Client: The target is an HPt domain-containing protein from Candidatus Competibacteraceae, possibly just one domain of it.

Target sequence: MGTTPALLNTETALAACRGDPVLAYTLIEQYRTHLPAEQAELVKALAATPPDWETIRKQVHRLQSGSAYLGIERIESAARTLEMALLAHPPTALLMGAWQALERAFDEFLAVPGEDWERRLGVVNRPTGGAVP

Starting nanobody, numbered sequentially along the chain: QVQLVESGGGLVQPGGSLRLSCAASGFLSDIVYWGWYRQAPGKQRELVARFINGRRAYYADSVKGRFTISGDNAKNTVYLQMNSLKPEDTAVYYCNAVEVNYGDDFRLDYYWGQGTQVTVSS

Folding the sequences together gives this model.
């Protein structure tokens, strides 16, 4: 069992899209395009006085759900860790450590150009046999 | 509860044209994907065309240059213009849409129509 979460687990992403690589790429690119706005909202909630922990927890939960669905495993893992920390009310240093891990996961994912995801998912300029229910 | 309804199928001679429509009943706000599929007797369902984010179209090689997918966002409707029809285009044509739900649990909702028959025969 690998211990390092993937930037993108392409098998998970394709399975979520019933084997359709064009749909999978479309969702990954939408996720990638939206992520800076998600990050900005989290930073704003953290900067509030006092920090808006309930908004952070709800948003991190949604991030974890979408990331898990699409196979974005590093963001999923970091988001899950932060959500669990928020629910456990730990020392501030632990919360900040989990926050920094999430920020690193964002940076790693955003550093990969969108066209690299297209290639990794196997998108070609022709029809694919997507799963039919 | 959303349903997709196809229309525009029928009997046509080789070389003729048909325009299929697919309309969603009710409102869909986050459709990421429209697709047209077809299934001929004894064959597996195959993708014919897809329309992504309301602006990019992809086609099966067998229909490229003859079929055009387009959309009308105001009506939640997608179209398939089929020109230069051949007997091998004979099939039941199905519309498909995929909606992204961004609620507490992220999910994809898949919608299918009941199909419309296209018959190309002399």
């Amino acid at each position: 069992m690998g211990t390092t979460p993937a930037l993108l687990n392409t098998e998970t992403a394709l399975a979520a899209c019933r084997g359709d690589p064009v749909l999978a790429y479309t969702l990954i690119e939408q996720y990638r395009t939206h992520l800076p706005a998600e990050q900005a909202e989290l930073v704003k909630a953290l900067a509030a006085t006092p920090p808006d922990w309930e908004t952070i927890r709800k948003q991190v939960h949604r991030l974890q759900s979408g990331s898990a669905y699409l196979g974005i495993e590093r963001i999923e893992s970091a988001a899950r860790t932060l959500e669990m920390a928020l629910l456990a009310h730990p020392p501030t240093a632990l919360l900040m450590g989990a926050w920094q891990a999430l920020e690193r996961a964002f940076d790693e994912f955003l550093a990969v150009p969108g066209e690299d995801w297209e290639r990794r998912l196997g998108v070609v300029n022709r029809p694919t046999g997507g799963a039919v229910p | 509860q959303v349903q997709l309804v196809e229309s525009g199928g029928g009997l046509v001679q080789p070389g003729g044209s048909l325009r299929l429509s697919c309309a969603a009943s009710g409102f869909l706000s986050d459709i990421v994907y429209w697709g047209w599929y077809r299934q001929a007797p004894g064959k597996q369902r195959e993708l014919v065309a897809r329309f992504i984010n309301g602006r990019r179209a992809y086609y099966a090689d067998s229909v490229k240059g003859r079929f055009t997918i387009s959309g009308d966002n105001a009506k939640n409707t997608v179209y398939l213009q089929m020109n230069s029809l051949k007997p091998e285009d004979t099939a039941v044509y199905y519309c498909n849409a995929v909606e992204v739900n961004y609620g507490d649990d992220f999910r994809l909702d898949y919608y299918w129509g009941q199909g419309t028959q296209v018959t190309v025969s002399s």

Consultant: Every structure and effect on binding here is computed, reflecting how a prediction model judges the interface, and none is measured.

Client: What does R to F at position 50, in the binder's CDR2, do?

Consultant: The variant ranks far lower than the start. R50 forms a salt bridge with target D20, lies against V22 and hydrogen-bonds to T128. Phenylalanine can supply neither polar interaction, which may be why the model finds no reliable placement for this variant.

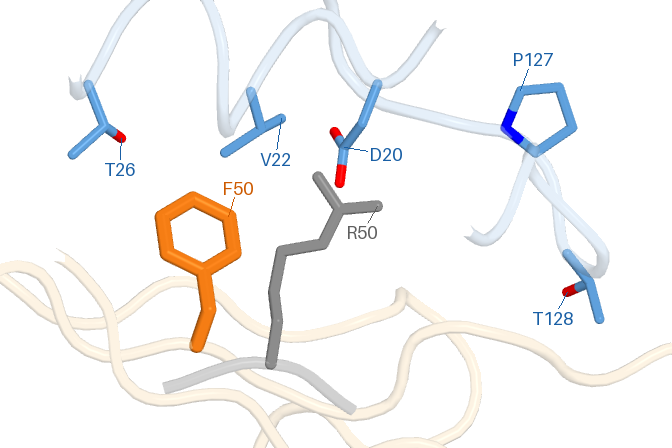
R to F at position 50 beside target D20, V22 and T128, with the old side chain gray, the new one orange and target residues blue. Throughout, dashed lines are the polar contacts of just the one model drawn; the text counts only contacts that most of the models share.

Client: And G to N at position 103, in CDR3?

Consultant: That gives a much poorer predicted binder, with no dependable docking. G103 only grazes target R62, so contacts explain little. The loop may need glycine's small size or backbone freedom.

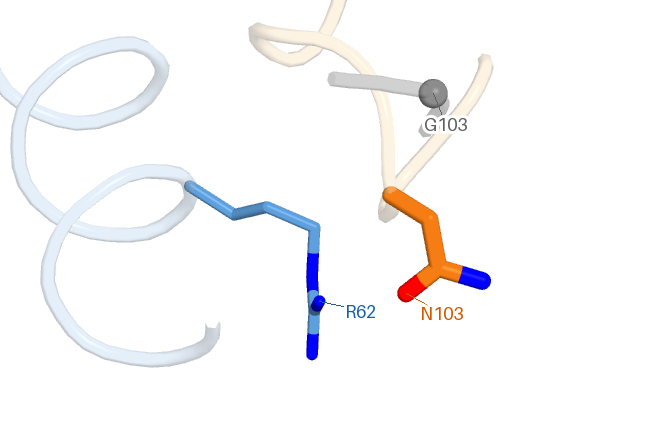
G to N at position 103, near target R62.

Client: What about combining Y to H at position 33, Y to S at 59, F to P at 106 and Y to N at 110?

Consultant: This ranks far lower, and its placement is uncertain. In the start, binder Y33 hydrogen-bonds to target D20 and touches L23, while Y110 rests on R18 and L23. Binder F106 nestles against S65, G66, Y69 and L70, with a backbone hydrogen bond to S65; Y59 has no consistent contact. Proline lacks both the aromatic ring and the backbone NH, but no single substitution can be blamed.

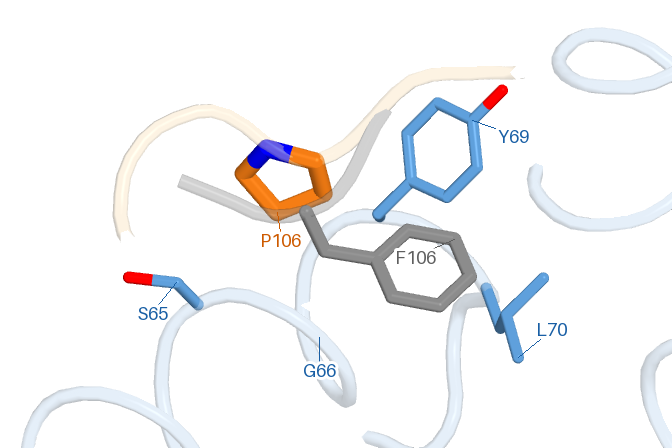
F to P at position 106, with target S65, G66, Y69 and L70.

Client: How does Y to R at position 102, in CDR3, fare?

Consultant: It is a better predicted binder and becomes the running best. The tyrosine only skims target Q30 and R62, whereas arginine hydrogen-bonds to Q30. Its long, flexible side chain plausibly reaches that amide more easily, though the binder's overall position shifts too.

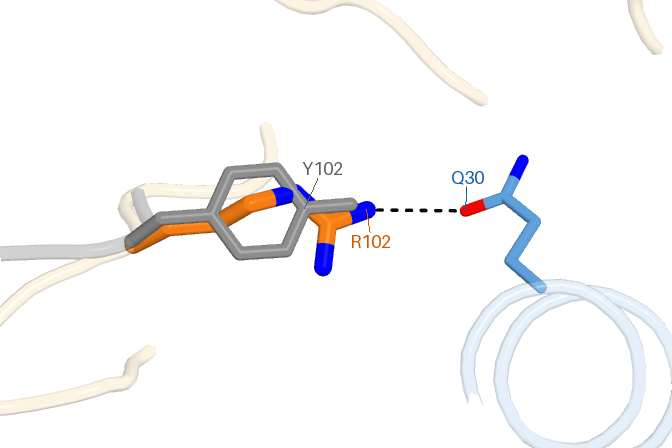
Y to R at position 102, with target Q30.

Client: Suppose we add Y to K at position 33, V to L at 100, D to Y at 105 and L to F at 108?

Consultant: The variant falls far lower than the running best, without a trustworthy placement. Beforehand, binder L108 fits against target C17, L27 and Y69, and its backbone hydrogen-bonds to Y69. Binder V100 and D105 just brush L27 and S65, respectively. Larger CDR3 side chains might crowd this surface, but that cannot be separated from replacing Y33.

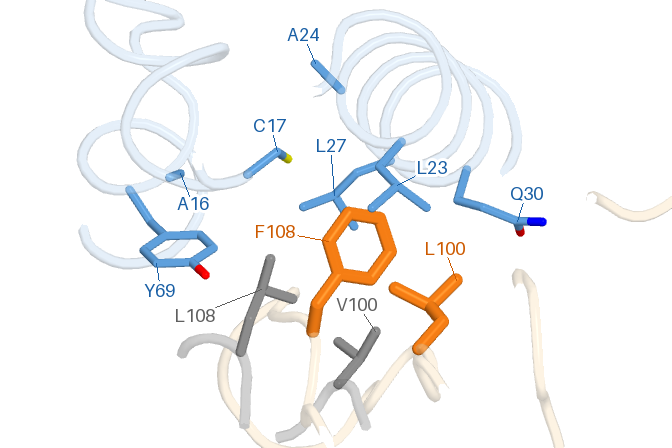
L to F at position 108 and V to L at 100, with target residues including C17, L27 and Y69.

Client: What happens with Y to F at position 110, in CDR3?

Consultant: It ranks about level, so tyrosine stays. Y110 here touches target R18 and hydrogen-bonds to the backbone of C17. Phenylalanine gives up that bond but rests on both R18 and L23, while binder L108 leaves C17. The hydroxyl seems dispensable.

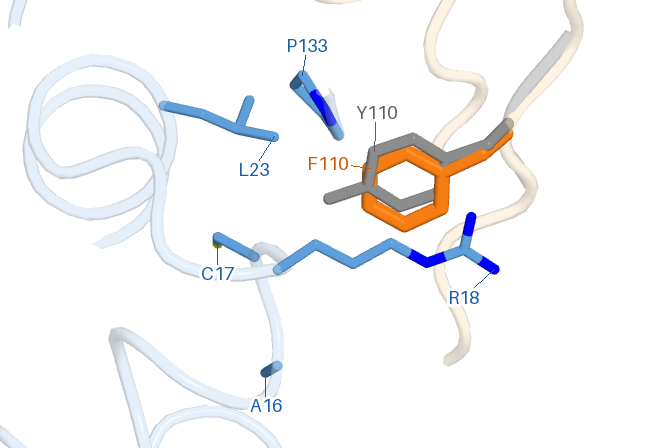
Y to F at position 110, with target C17, R18 and L23.

Client: And G to E at position 103?

Consultant: It ranks far lower, with no convincing docking. Target R62 lies near the glycine, yet offering it a negative charge brings no predicted benefit. As with asparagine, I infer that the loop tolerates a side chain here poorly.

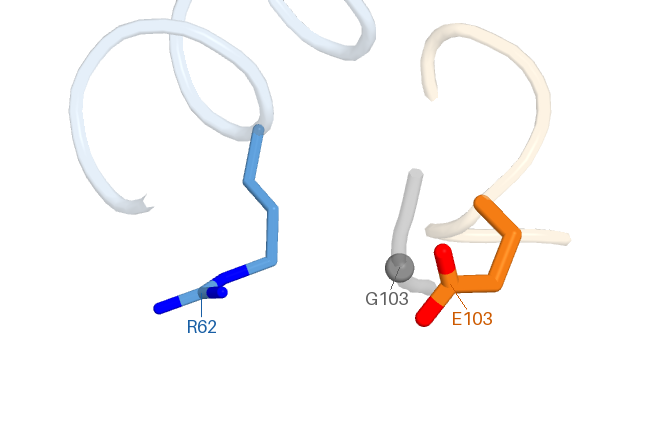
G to E at position 103, laid onto the earlier design's pose near target R62.

Client: What about F to V at position 106 alone?

Consultant: The result is a far poorer predicted binder. Valine keeps the backbone hydrogen bond to target S65 and still touches G66 and Y69, but loses the packing against S65 and L70, and the binder shifts. It is probably too short to cover what the ring covers.

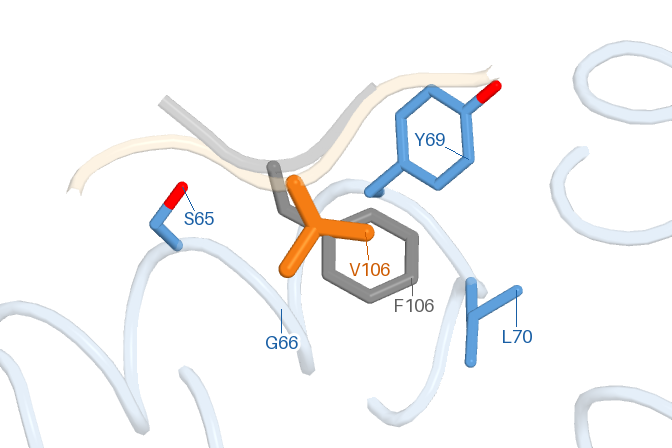
F to V at position 106, with target S65, G66, Y69 and L70.

Client: How about Y to I at position 33, in CDR1?

Consultant: This ranks higher and joins R102 in the running best. Isoleucine surrenders the hydrogen bond to target D20 but stays against L23. Elsewhere, binder N53 gains a hydrogen bond to target Q30, and binder V100 settles onto L27. A compact hydrophobic side chain may let these neighbours sit closer.

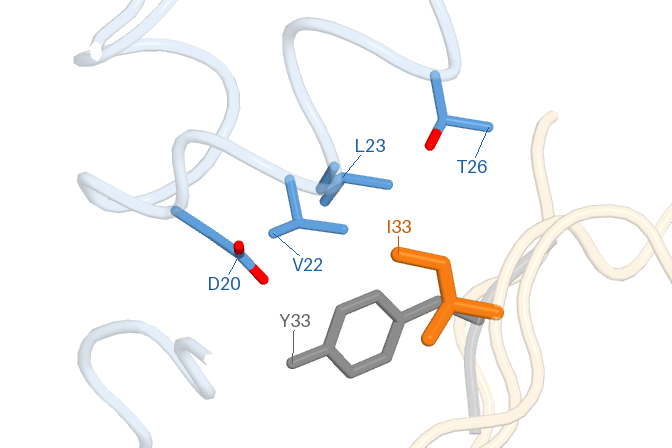
Y to I at position 33, with target D20, V22, L23 and T26.

Client: What does Y to N at position 110 do on that design?

Consultant: It ranks far lower. The tyrosine now lies on target R18 and L23, while asparagine holds no lasting contact. Binder V100, F106 and L108 also lose touch with target L27, L70 and C17, respectively, suggesting that the ring supports the seating of CDR3.

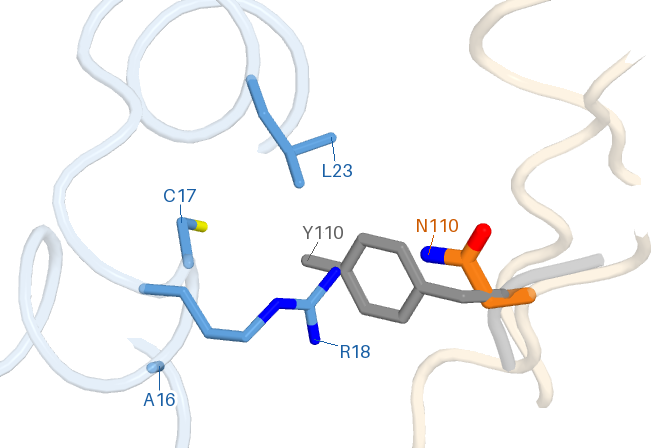
Y to N at position 110, with target C17, R18 and L23.

Client: And Y to F at position 110, now with I33 present?

Consultant: Predicted binding is essentially unchanged, and the running best stands. Either ring covers target R18 and L23, although binder V100 slips off L27 with phenylalanine. Again, the ring appears to matter more than its hydroxyl.

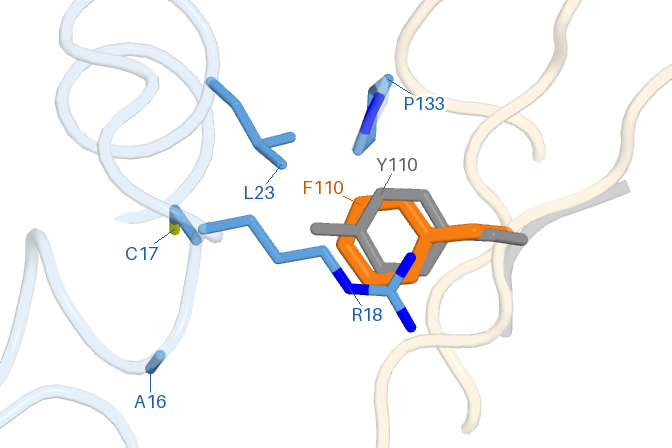
Y to F at position 110, shown with target A16, C17, R18 and L23.

Client: What comes of I to L at position 33?

Consultant: Leucine makes a poorer predicted binder. Both side chains touch target L23, so the local contact does not explain it. Binder R56 gains a salt bridge to target E118 and binder W112 meets P133, but binder L108 loses its C17 contact and its backbone hydrogen bond to Y69. The different branching may disturb how CDR3 sits.

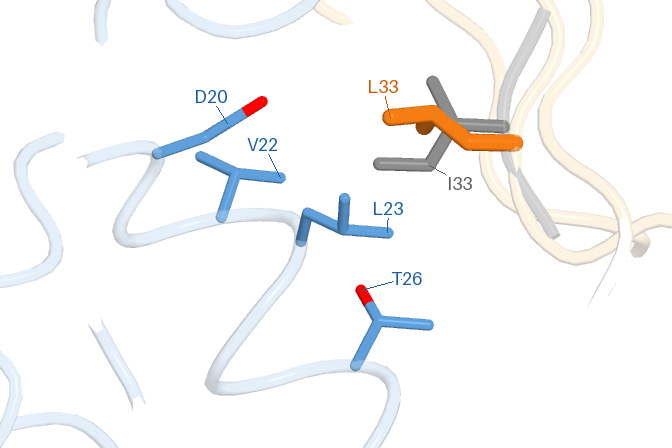
I to L at position 33, with target D20, V22, L23 and T26.

Client: And F to V at position 106 with I33 present?

Consultant: Once more it ranks far lower. Valine retains only target Y69, losing S65, G66 and L70. The binder shifts, and its L108 loses the backbone hydrogen bond to Y69. A new contact between binder F51 and target V132 apparently cannot compensate.

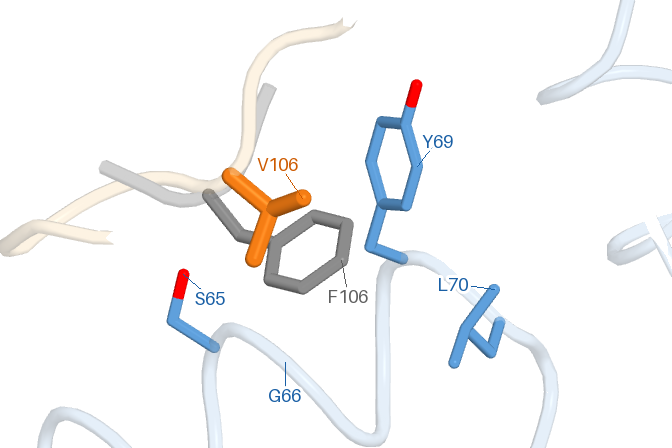
F to V at position 106, beside target S65, G66, Y69 and L70.

Client: What about I to N at position 31, N to D at 53, N to L at 101 and Y to F at 110 together?

Consultant: The combination ranks higher and becomes the running best. In CDR1, N31 hydrogen-bonds to target Q30, where isoleucine had no stable contact. In CDR2, D53 drops the bond that N53 made to Q30. Position 101 has no regular contact either way, and F110 adds target C17 to R18 and L23.

The binder also shifts: its I33 spreads onto target T26 and L27, and its framework Y37 hydrogen-bonds to D20. Binder V32 leaves L27, L108 leaves C17, and D104 loses a backbone hydrogen bond to S65. No one substitution can take the credit, and F110 alone made no clear difference.

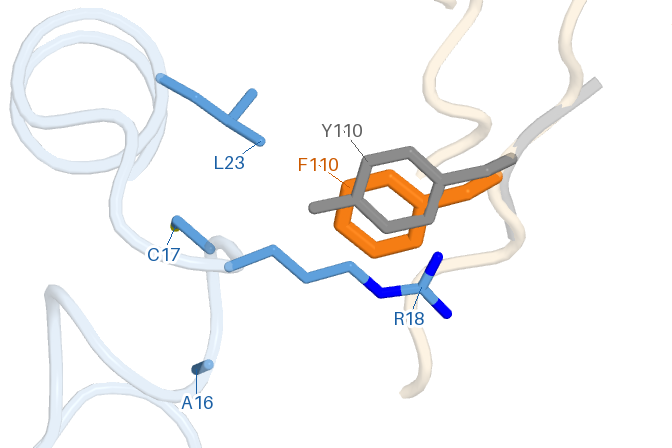
Y to F at position 110, among target A16, C17, R18 and L23.

Client: And I to D at position 33?

Consultant: It ranks lower, so isoleucine stays. Aspartate keeps the contact with target L23 but loses T26 and L27, and binder N31 loses its bond to Q30. A short, charged side chain likely suits this largely hydrophobic patch poorly.

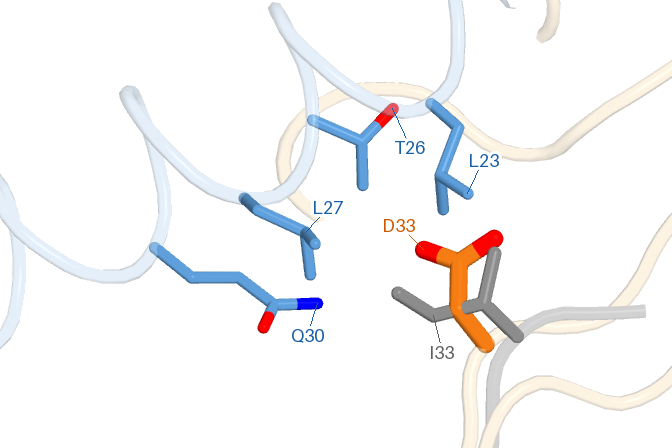
I to D at position 33, with target L23, T26, L27 and Q30.

Client: Which design is best overall?

Consultant: The one carrying N31, I33, D53, L101, R102 and F110. It is a far better predicted binder than the start, with a confidently modelled interface.

Final sequence: QVQLVESGGGLVQPGGSLRLSCAASGFLSDNVIWGWYRQAPGKQRELVARFIDGRRAYYADSVKGRFTISGDNAKNTVYLQMNSLKPEDTAVYYCNAVEVLRGDDFRLDFYWGQGTQVTVSS

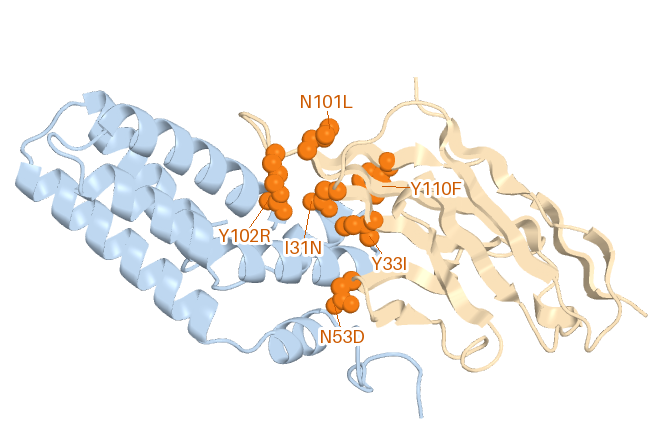
The whole final complex, with the target pale blue, the binder pale orange and side chains that differ from the start as orange spheres.

Client: What does this target want from a binder?

Consultant: The predictions favor hydrophobic cover for target V22, L23 and L27, supplied by binder I33, L47, I52, Y58, V98, V100 and L108. At position 33, isoleucine is preferred to tyrosine, leucine or aspartate. They also favor aromatic rings in CDR3: phenylalanine at 106 against target S65, G66, Y69 and L70, and phenylalanine or tyrosine at 110 against R18 and L23.

Around these, binder R50 pairs with target D20, R56 with E118 and N31 with Q30, while the CDR3 backbone hydrogen-bonds to H61, S65 and Y69. Arginine is favored over tyrosine at 102, though its Q30 bond does not persist in the final model. The predictions argue against removing R50, replacing G103, shrinking the rings at 106 or 110, or putting a charge at 33.